# Design review: a nanobody against a Schaalia SecC motif protein

Target, a SecC motif protein from Schaalia, possibly a single domain of it: MAIFSSSNARSSATAPCPCLSGHTLAQCCLPYLEGAPAPTPEVLMRSRYTAFVFGDEDHLFRTWHPRTRPRPPLYDPSIRWRGLEVVRAGVAEDGARDNKEVHGEGGAATSTGAAAPIGVVEFRAHWSDASGRSGVMHEVSRFEKRGGRWVYVDGNVK

Starting nanobody, numbered sequentially along the chain: QVQLVESGGGSVQAGGSLRLSCAASGNISSIIAMGWFRQGPGKEREGVASILTGGSYTYYTDSVKGRFTISQDNAKNTIYLQMNSLKPEDTAMYFCAGRDDYGYLRLKESDVDYWGRGTQVTVSS

In silico complex, binder last:
């Protein structure tokens, strides 16, 4: 049957993204792993998940806020990540910065950084290890913009 | 059935260059990553470089960073290893490897699903 011809190996163009977005790897995480700025916290988080799948420490490093970034290694090579479920994602203003403008001399607002947006992504990530153990990491992660790019700050693991 | 066929091995003097090729054929639509391992005399086989098929996303072991470049030609189902500034310690049998599943781009030997037969690279002082 001519329509069943074998195709070239173009796995990233045809294979589902490991982050389970329903898009191919090439149309989902790959551009951000290659350096494009993520437009939202969720997009960044999905790319970081895929970086954990591949052990891409450079992507984890450059997308981690410097003040919260741990010392290397940034991932645990004994863990295999098996899937991702995003529970919720969004952006909120940091209210702690917003109301201090009324203390200014003559009422002028301080600089453009007074109300920086905060990204929040809640997700479940499924893992297994070589000993046959498996589990779920359930985290609520925070993200900030830094130089126009979303970066990961930290998270609460539930 | 998957076949991986290496070519381009040979002898060069230190400081020289070689380009290895590995052509994949058969039921290759499942291959997610390809790469190169090497085994020097009396040594264990070690991973050298790997690439995500269909992309430019790569890994290199530390001893070859800046000297070796892995690349691919998707239309020919072929990966390449450009080896520059070769040193005597790069002397080894070089093996092409393929893996079906997602996982670390630093390929472990135990994760490899398909092996080539190898091509010899010899670097003399």
């Amino acid at each position: 049957m001519a329509i069943f011809s074998s195709s070239n190996a173009r796995s990233s163009a045809t294979a589902p993204c490991p982050c389970l977005s329903g898009h191919t790897l090439a149309q989902c995480c790959l551009p951000y792993l290659e350096g494009a700025p993520a437009p939202t916290p969720e997009v960044l988080m999905r790319s970081r998940y895929t970086a954990f799948v591949f052990g891409d420490e450079d992507h984890l490093f450059r997308t981690w806020h410097p003040r919260t970034r741990p010392r290397p290694p940034l991932y645990d090579p004994s863990i295999r990540w098996r899937g991702l479920e995003v529970v919720r994602a969004g952006v909120a203003e940091d209210g702690a910065r917003d109301n201090k403008e009324v203390h200014g001399e003559g009422g002028a607002a301080t600089s453009t950084g007074a109300a920086a947006p905060i990204g929040v992504v809640e997700f479940r990530a499924h893992w297994s290890d070589a000993s046959g153990r498996s589990g779920v990491m359930h985290e609520v992660s925070r993200f900030e913009k830094r130089g126009g790019r979303w970066v990961y700050v930290d998270g609460n693991v539930k | 059935q998957v076949q991986l066929v290496e070519s381009g091995g040979g002898s060069v003097q230190a400081g020289g260059s070689l380009r290895l090729s590995c052509a994949a054929s058969g039921n290759i639509s499942s291959i997610i990553a390809m790469g190169w391992f090497r085994q020097g005399p009396g040594k264990e086989r070690e991973g050298v470089a790997s690439i995500l098929t269909g992309g430019s996303y790569t890994y290199y072991t530390d001893s070859v960073k800046g000297r070796f470049t892995i690349s691919q030609d998707n239309a020919k189902n072929t990966i390449y290893l450009q080896m520059n500034s070769l040193k005597p310690e790069d002397t080894a049998m070089y093996f092409c490897a393929g893996r079906d599943d997602y996982g670390y781009l630093r390929l472990k030997e135990s994760d490899v699903d398909y092996w080539g037969r190898g091509t010899q690279v010899t670097v003399s002082s």

Every structure and every effect on binding reported here was computed rather than measured.

## T53->I

With T53->I, the binder was predicted to bind much as before, and the starting design remained the incumbent. In CDR2, isoleucine kept the backbone-to-backbone hydrogen bond with target S12 but lost the one that needed threonine's hydroxyl. Binder L52 also left S12, while binder I28 gained packing on target S7 and N8, perhaps compensating.

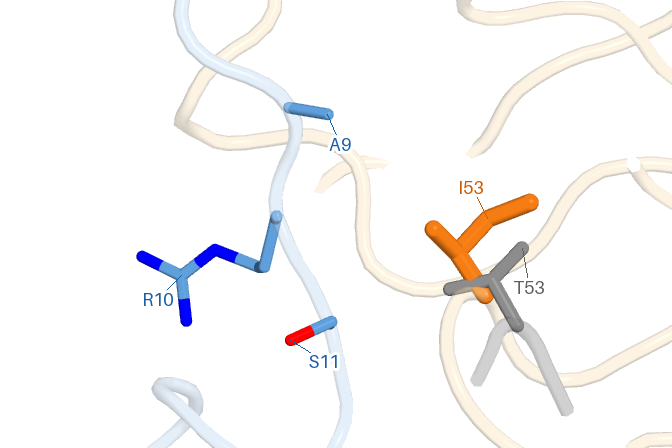
T53->I beside target A9, R10 and S11, with the old side chain gray, the new one orange and target residues blue. The close-ups each come from a single predicted structure, whose polar contacts are dashed; the discussion ignores those that don't recur across predictions.

## L52->T

For the L52->T mutant, the modelled interface bound far worse. This CDR2 leucine had rested against target S12 and F54, and with threonine no reliable pose emerged. A shorter, more polar side chain probably could not cover the F54 ring.

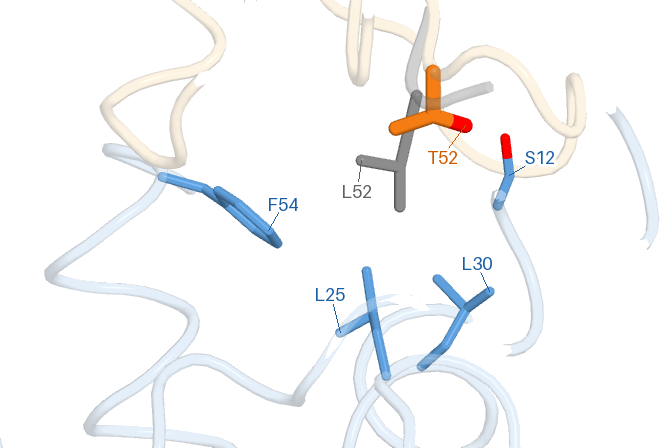
L52->T with target S12, L25, L30 and F54.

## T53->N/Y57->F

As I read the prediction, T53->N/Y57->F was a large loss for binding. Binder T53 had hydrogen-bonded to target S12, while Y57, also in CDR2, had lain against target L30, L33, F54 and D56 and hydrogen-bonded to D56. Phenylalanine lacks the hydroxyl for that bond, but with paired edits and no dependable pose, neither could be blamed alone.

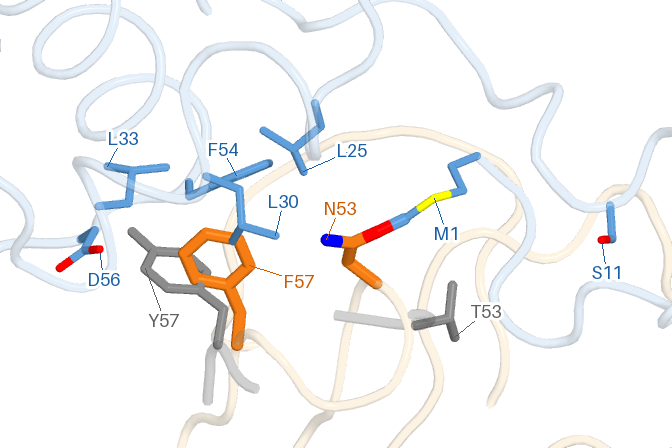
T53->N/Y57->F with target residues including S11, L30, L33, F54 and D56.

## S29->A

Relative to the incumbent, S29->A did not appreciably alter the predicted association. Neither side chain made steady contact with the target from this CDR1 position, so the hydroxyl seemed dispensable. The edit was not kept.

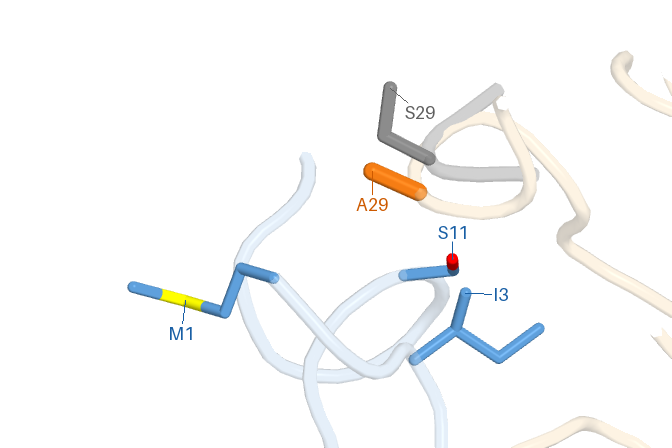
S29->A with target M1, I3 and S11.

## Y57->S/G103->D

With Y57->S/G103->D, the binder was expected to bind far less avidly, and no credible pose was found. Serine removed the ring that had covered target L30, L33 and F54. Aspartate added a charge in CDR3, where glycine had grazed target V53 and F54. Either could have hurt.

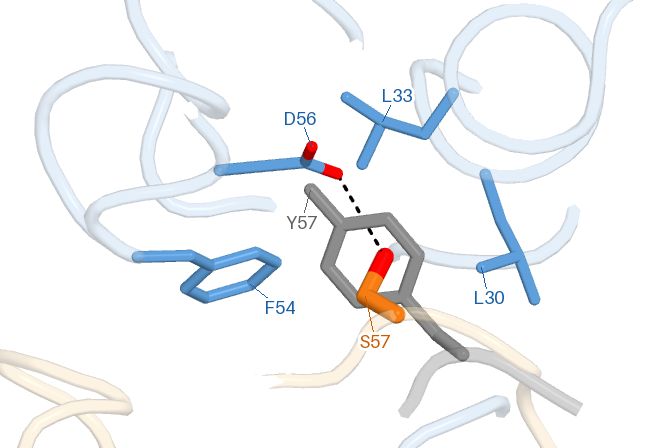
The Y57->S edit with target L30, L33, F54 and D56.

## T53->F/L105->Y

The T53->F/L105->Y mutant bound worse in the model. The pose shifted, and binder F53 only brushed target R10, S11 and S12, without threonine's hydrogen bonds. In CDR3, Y105 kept leucine's backbone bond to target F54. The disruption around S12 suggested that the ring at binder position 53 fitted poorly, though the edits were not separated.

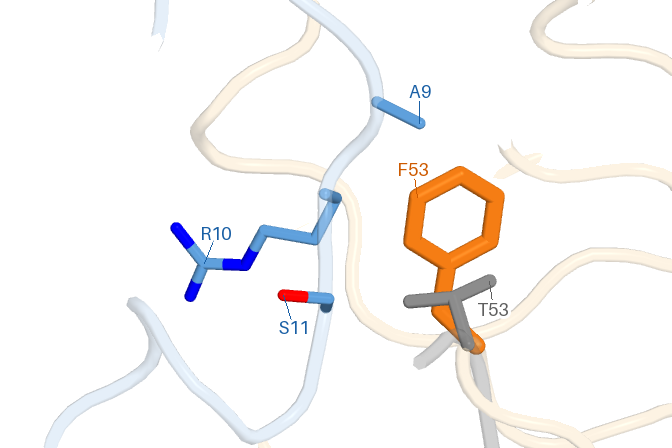
The T53->F edit with target A9, R10 and S11.

## D111->S

I took D111->S to be a loss for predicted binding. The CDR3 aspartate had formed a salt bridge with R80 on a target strand, whereas serine made no lasting contact. Binder D101 paired with R80 instead, but apparently could not make up the difference.

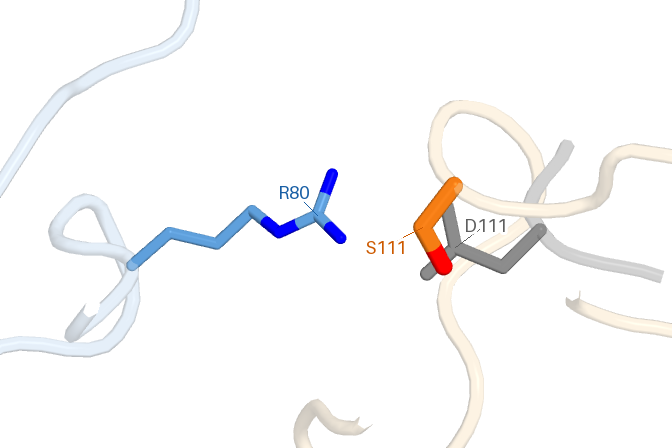
D111->S with target R80.

## Y102->I

Compared with the incumbent, Y102->I weakened the computed association. The CDR3 tyrosine had packed against target P18, L25 and F54 and hydrogen-bonded to the backbone of P16. Isoleucine retained only P18 and F54, and binder Y104 lost its hydrogen bonds to the target backbone. The site seemed to need tyrosine's reach and polar tip.

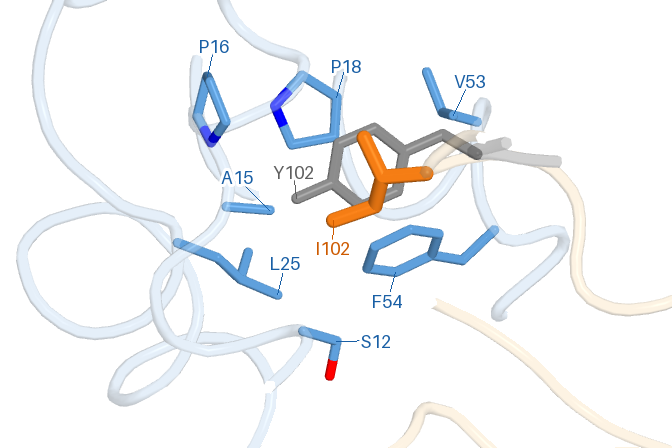
Y102->I with target residues including P16, P18, L25 and F54.

## I31->V/L105->W

With I31->V/L105->W, the binder was predicted to bind much less avidly and had no trustworthy pose. I31, in CDR1, had made no steady contact, while binder L105 had shared a backbone hydrogen bond with target F54. Crowding by tryptophan was a plausible cause, but the valine could not be excluded.

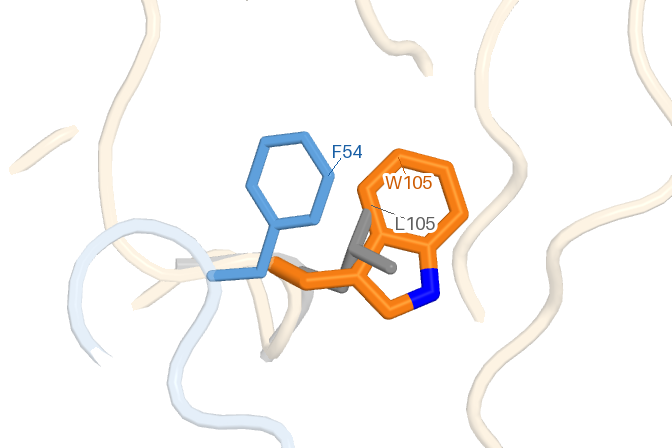
The L105->W edit with target F54.

## G55->S

For the G55->S mutant, the modelled interface bound better, and it became the incumbent. In CDR2, glycine had lightly touched target S12; serine brushed L30 too, and binder I28 gained packing on target N8. These small changes did not clearly explain the gain, though serine may have steadied the loop.

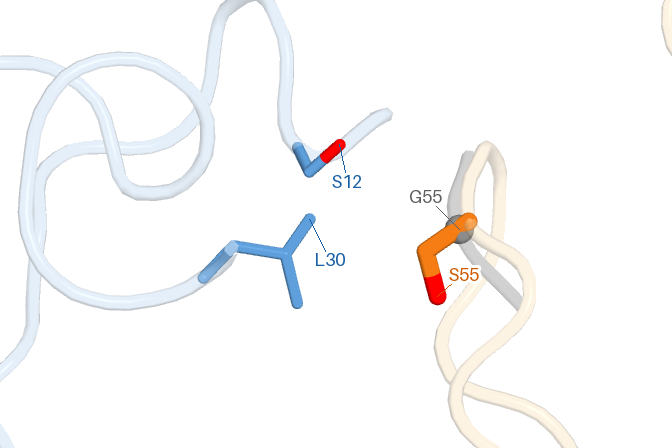
G55->S with target S12 and L30.

## L105->G

By my reading, L105->G was a large loss for predicted binding. Glycine gave up the backbone hydrogen bond to target F54, and neighbouring binder Y104 lost its contacts with target G55, Y75 and D76. Glycine can form the same backbone bond, so the missing side chain had probably helped hold CDR3 in position.

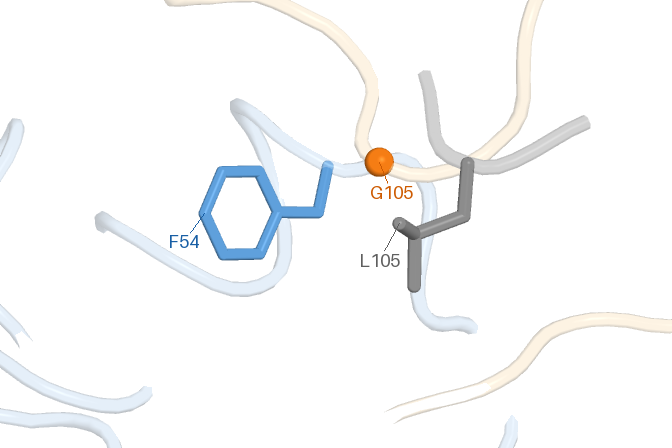
L105->G with target F54.

## K108->S

Relative to the incumbent, K108->S left the predicted association about the same and was not retained. The CDR3 lysine had only skimmed target P77, and serine made no steady contact. Binder I28 also came away from target N8, suggesting that this contact mattered little.

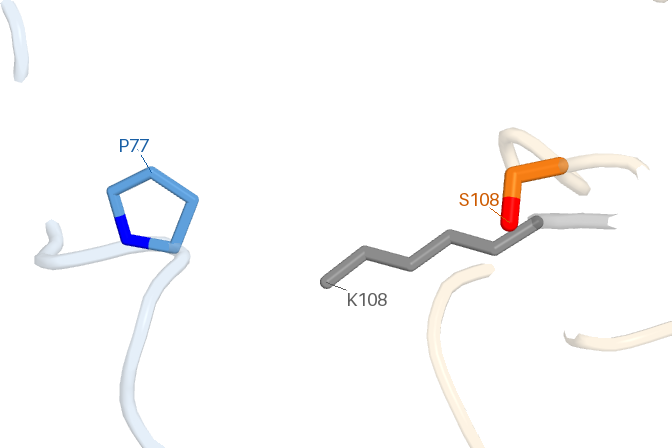
K108->S with target P77.

## I28->R/I31->L

With I28->R/I31->L, the binder was expected to bind much as before, so the incumbent stayed. In CDR1, arginine lost isoleucine's packing on target N8 and A9, and L31 exchanged a backbone hydrogen bond with target R10 for glancing contact. Binder Y102 gained a hydrogen bond to the backbone of target S12. The target's N-terminal loop seemed to accept different arrangements.

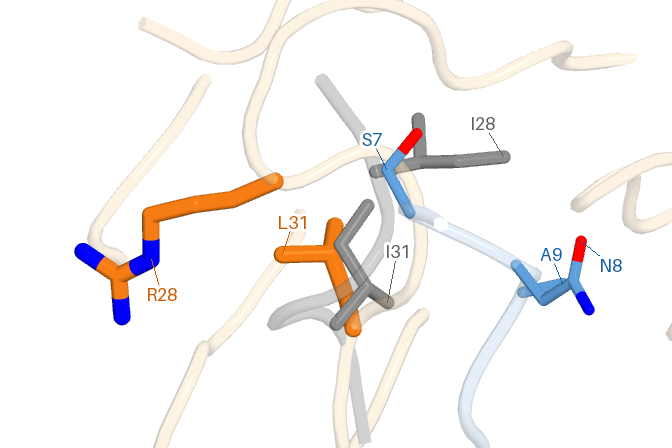
I28->R/I31->L with target S7, N8 and A9.

## Y57->S

The Y57->S mutant bound far worse in the prediction, with no convincing pose. Serine presumably could neither cover target L30, L33 and F54 nor reach D56. This edit alone could therefore account for the earlier Y57->S/G103->D result, leaving the effect of G103->D unknown.

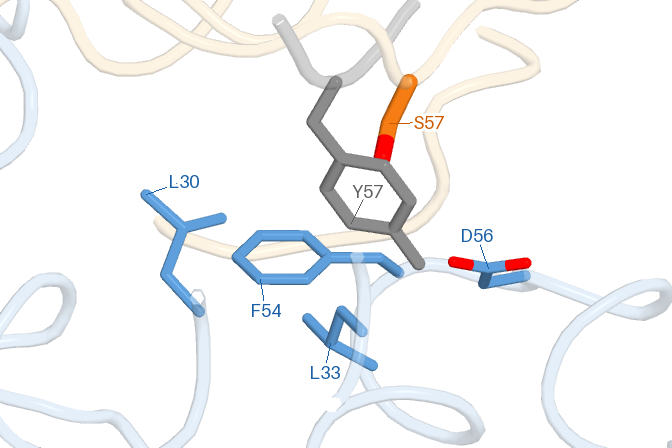
Y57->S with target L30, L33, F54 and D56.

## S29->T

To my eye, S29->T was a non-event for predicted binding, and it was not adopted. Binder S29 had by now been brushing target N8, A9 and R10, and threonine packed against S7 instead. As with alanine, the choice of small side chain seemed unimportant here.

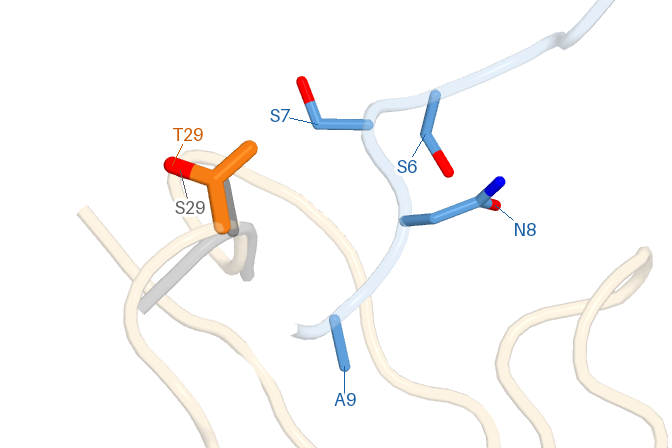
S29->T with target S6, S7, N8 and A9.

## D101->E/Y104->P

Relative to the incumbent, D101->E/Y104->P strengthened the computed association, and both CDR3 edits were carried forward. Binder D101 had lacked steady contacts, while the longer glutamate just reached target R82. Binder Y104 had packed on target V53, F54, G55, Y75 and P77 and hydrogen-bonded to the backbone of D76 and I79; proline packed only on R80.

The contacts did not explain the gain. Proline may have stiffened the loop favorably, but neither edit was tested alone.

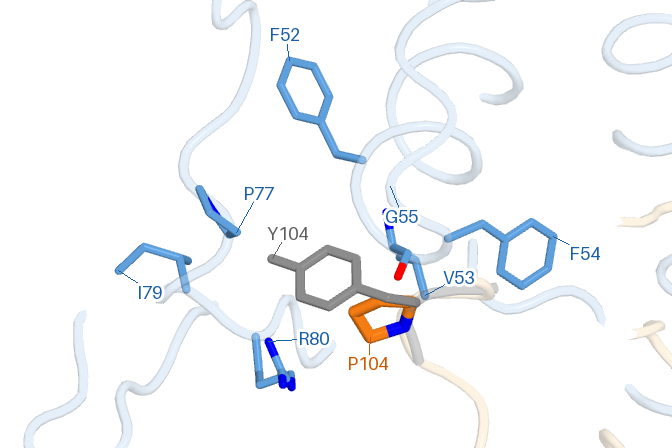
The Y104->P edit with target residues including V53, F54, P77 and R80.

## L105->M

With L105->M, the binder was predicted to bind more avidly, and this mutant became the incumbent. Methionine preserved the backbone hydrogen bond with target F54 and added packing against that residue. Its flexible, unbranched side chain probably fitted the ring better than leucine had.

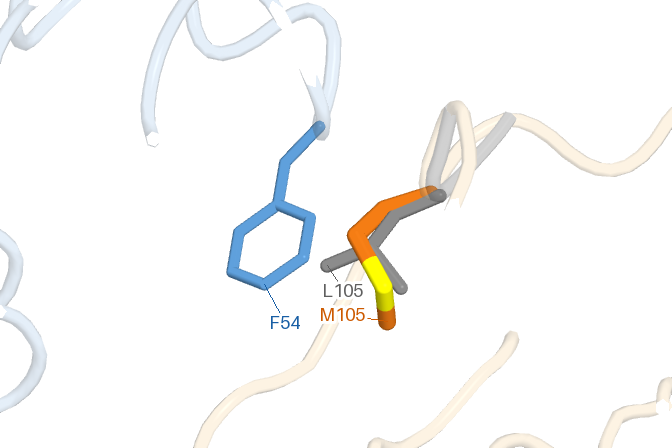
L105->M with target F54.

## The resulting design

The best design carried G55->S/D101->E/Y104->P/L105->M. It was predicted to bind far better than the starting nanobody, with a confidently modelled interface.

Its sequence: QVQLVESGGGSVQAGGSLRLSCAASGNISSIIAMGWFRQGPGKEREGVASILTGSSYTYYTDSVKGRFTISQDNAKNTIYLQMNSLKPEDTAMYFCAGRDEYGPMRLKESDVDYWGRGTQVTVSS

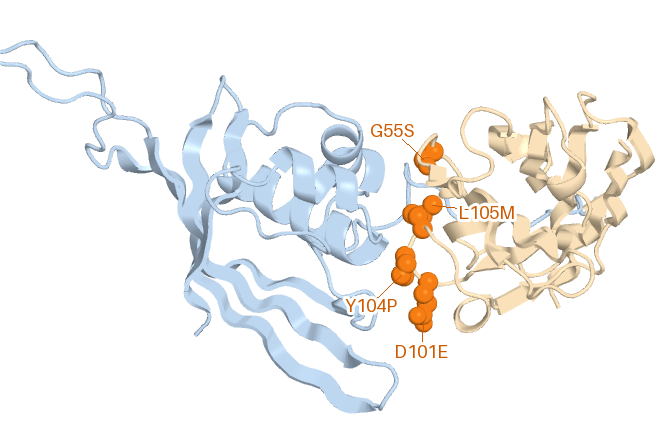
The whole final complex, with the target pale blue, the binder pale orange and side chains that differ from the start as orange spheres.

## What the target wants

The predictions favored hydrophobic cover for target F54 and nearby P18, L25, L30 and L33, supplied by binder L52, Y57, Y102 and M105. Both tyrosines combined packing with a hydrogen bond, Y57 to target D56 and Y102 to the backbone of target P16. Binder position 105 did best with flexible methionine, keeping its backbone bond to F54.

Around that core, the models favored an acidic side chain at binder position 111 to pair with target R80, and serine over glycine at binder position 55. Binder E101 and P104 were supported only as a pair. Binder S56 hydrogen-bonded to target E34 but was never varied. Binder T53 tolerated isoleucine, and the CDR1 contacts with target S7 to R10 appeared adaptable.

The predictions argued against shrinking binder L52, Y57 or Y102, placing glycine at 105, or removing the charge at 111. Aromatic residues at binder positions 53 and 105 also warranted caution, although they fared poorly only in paired edits.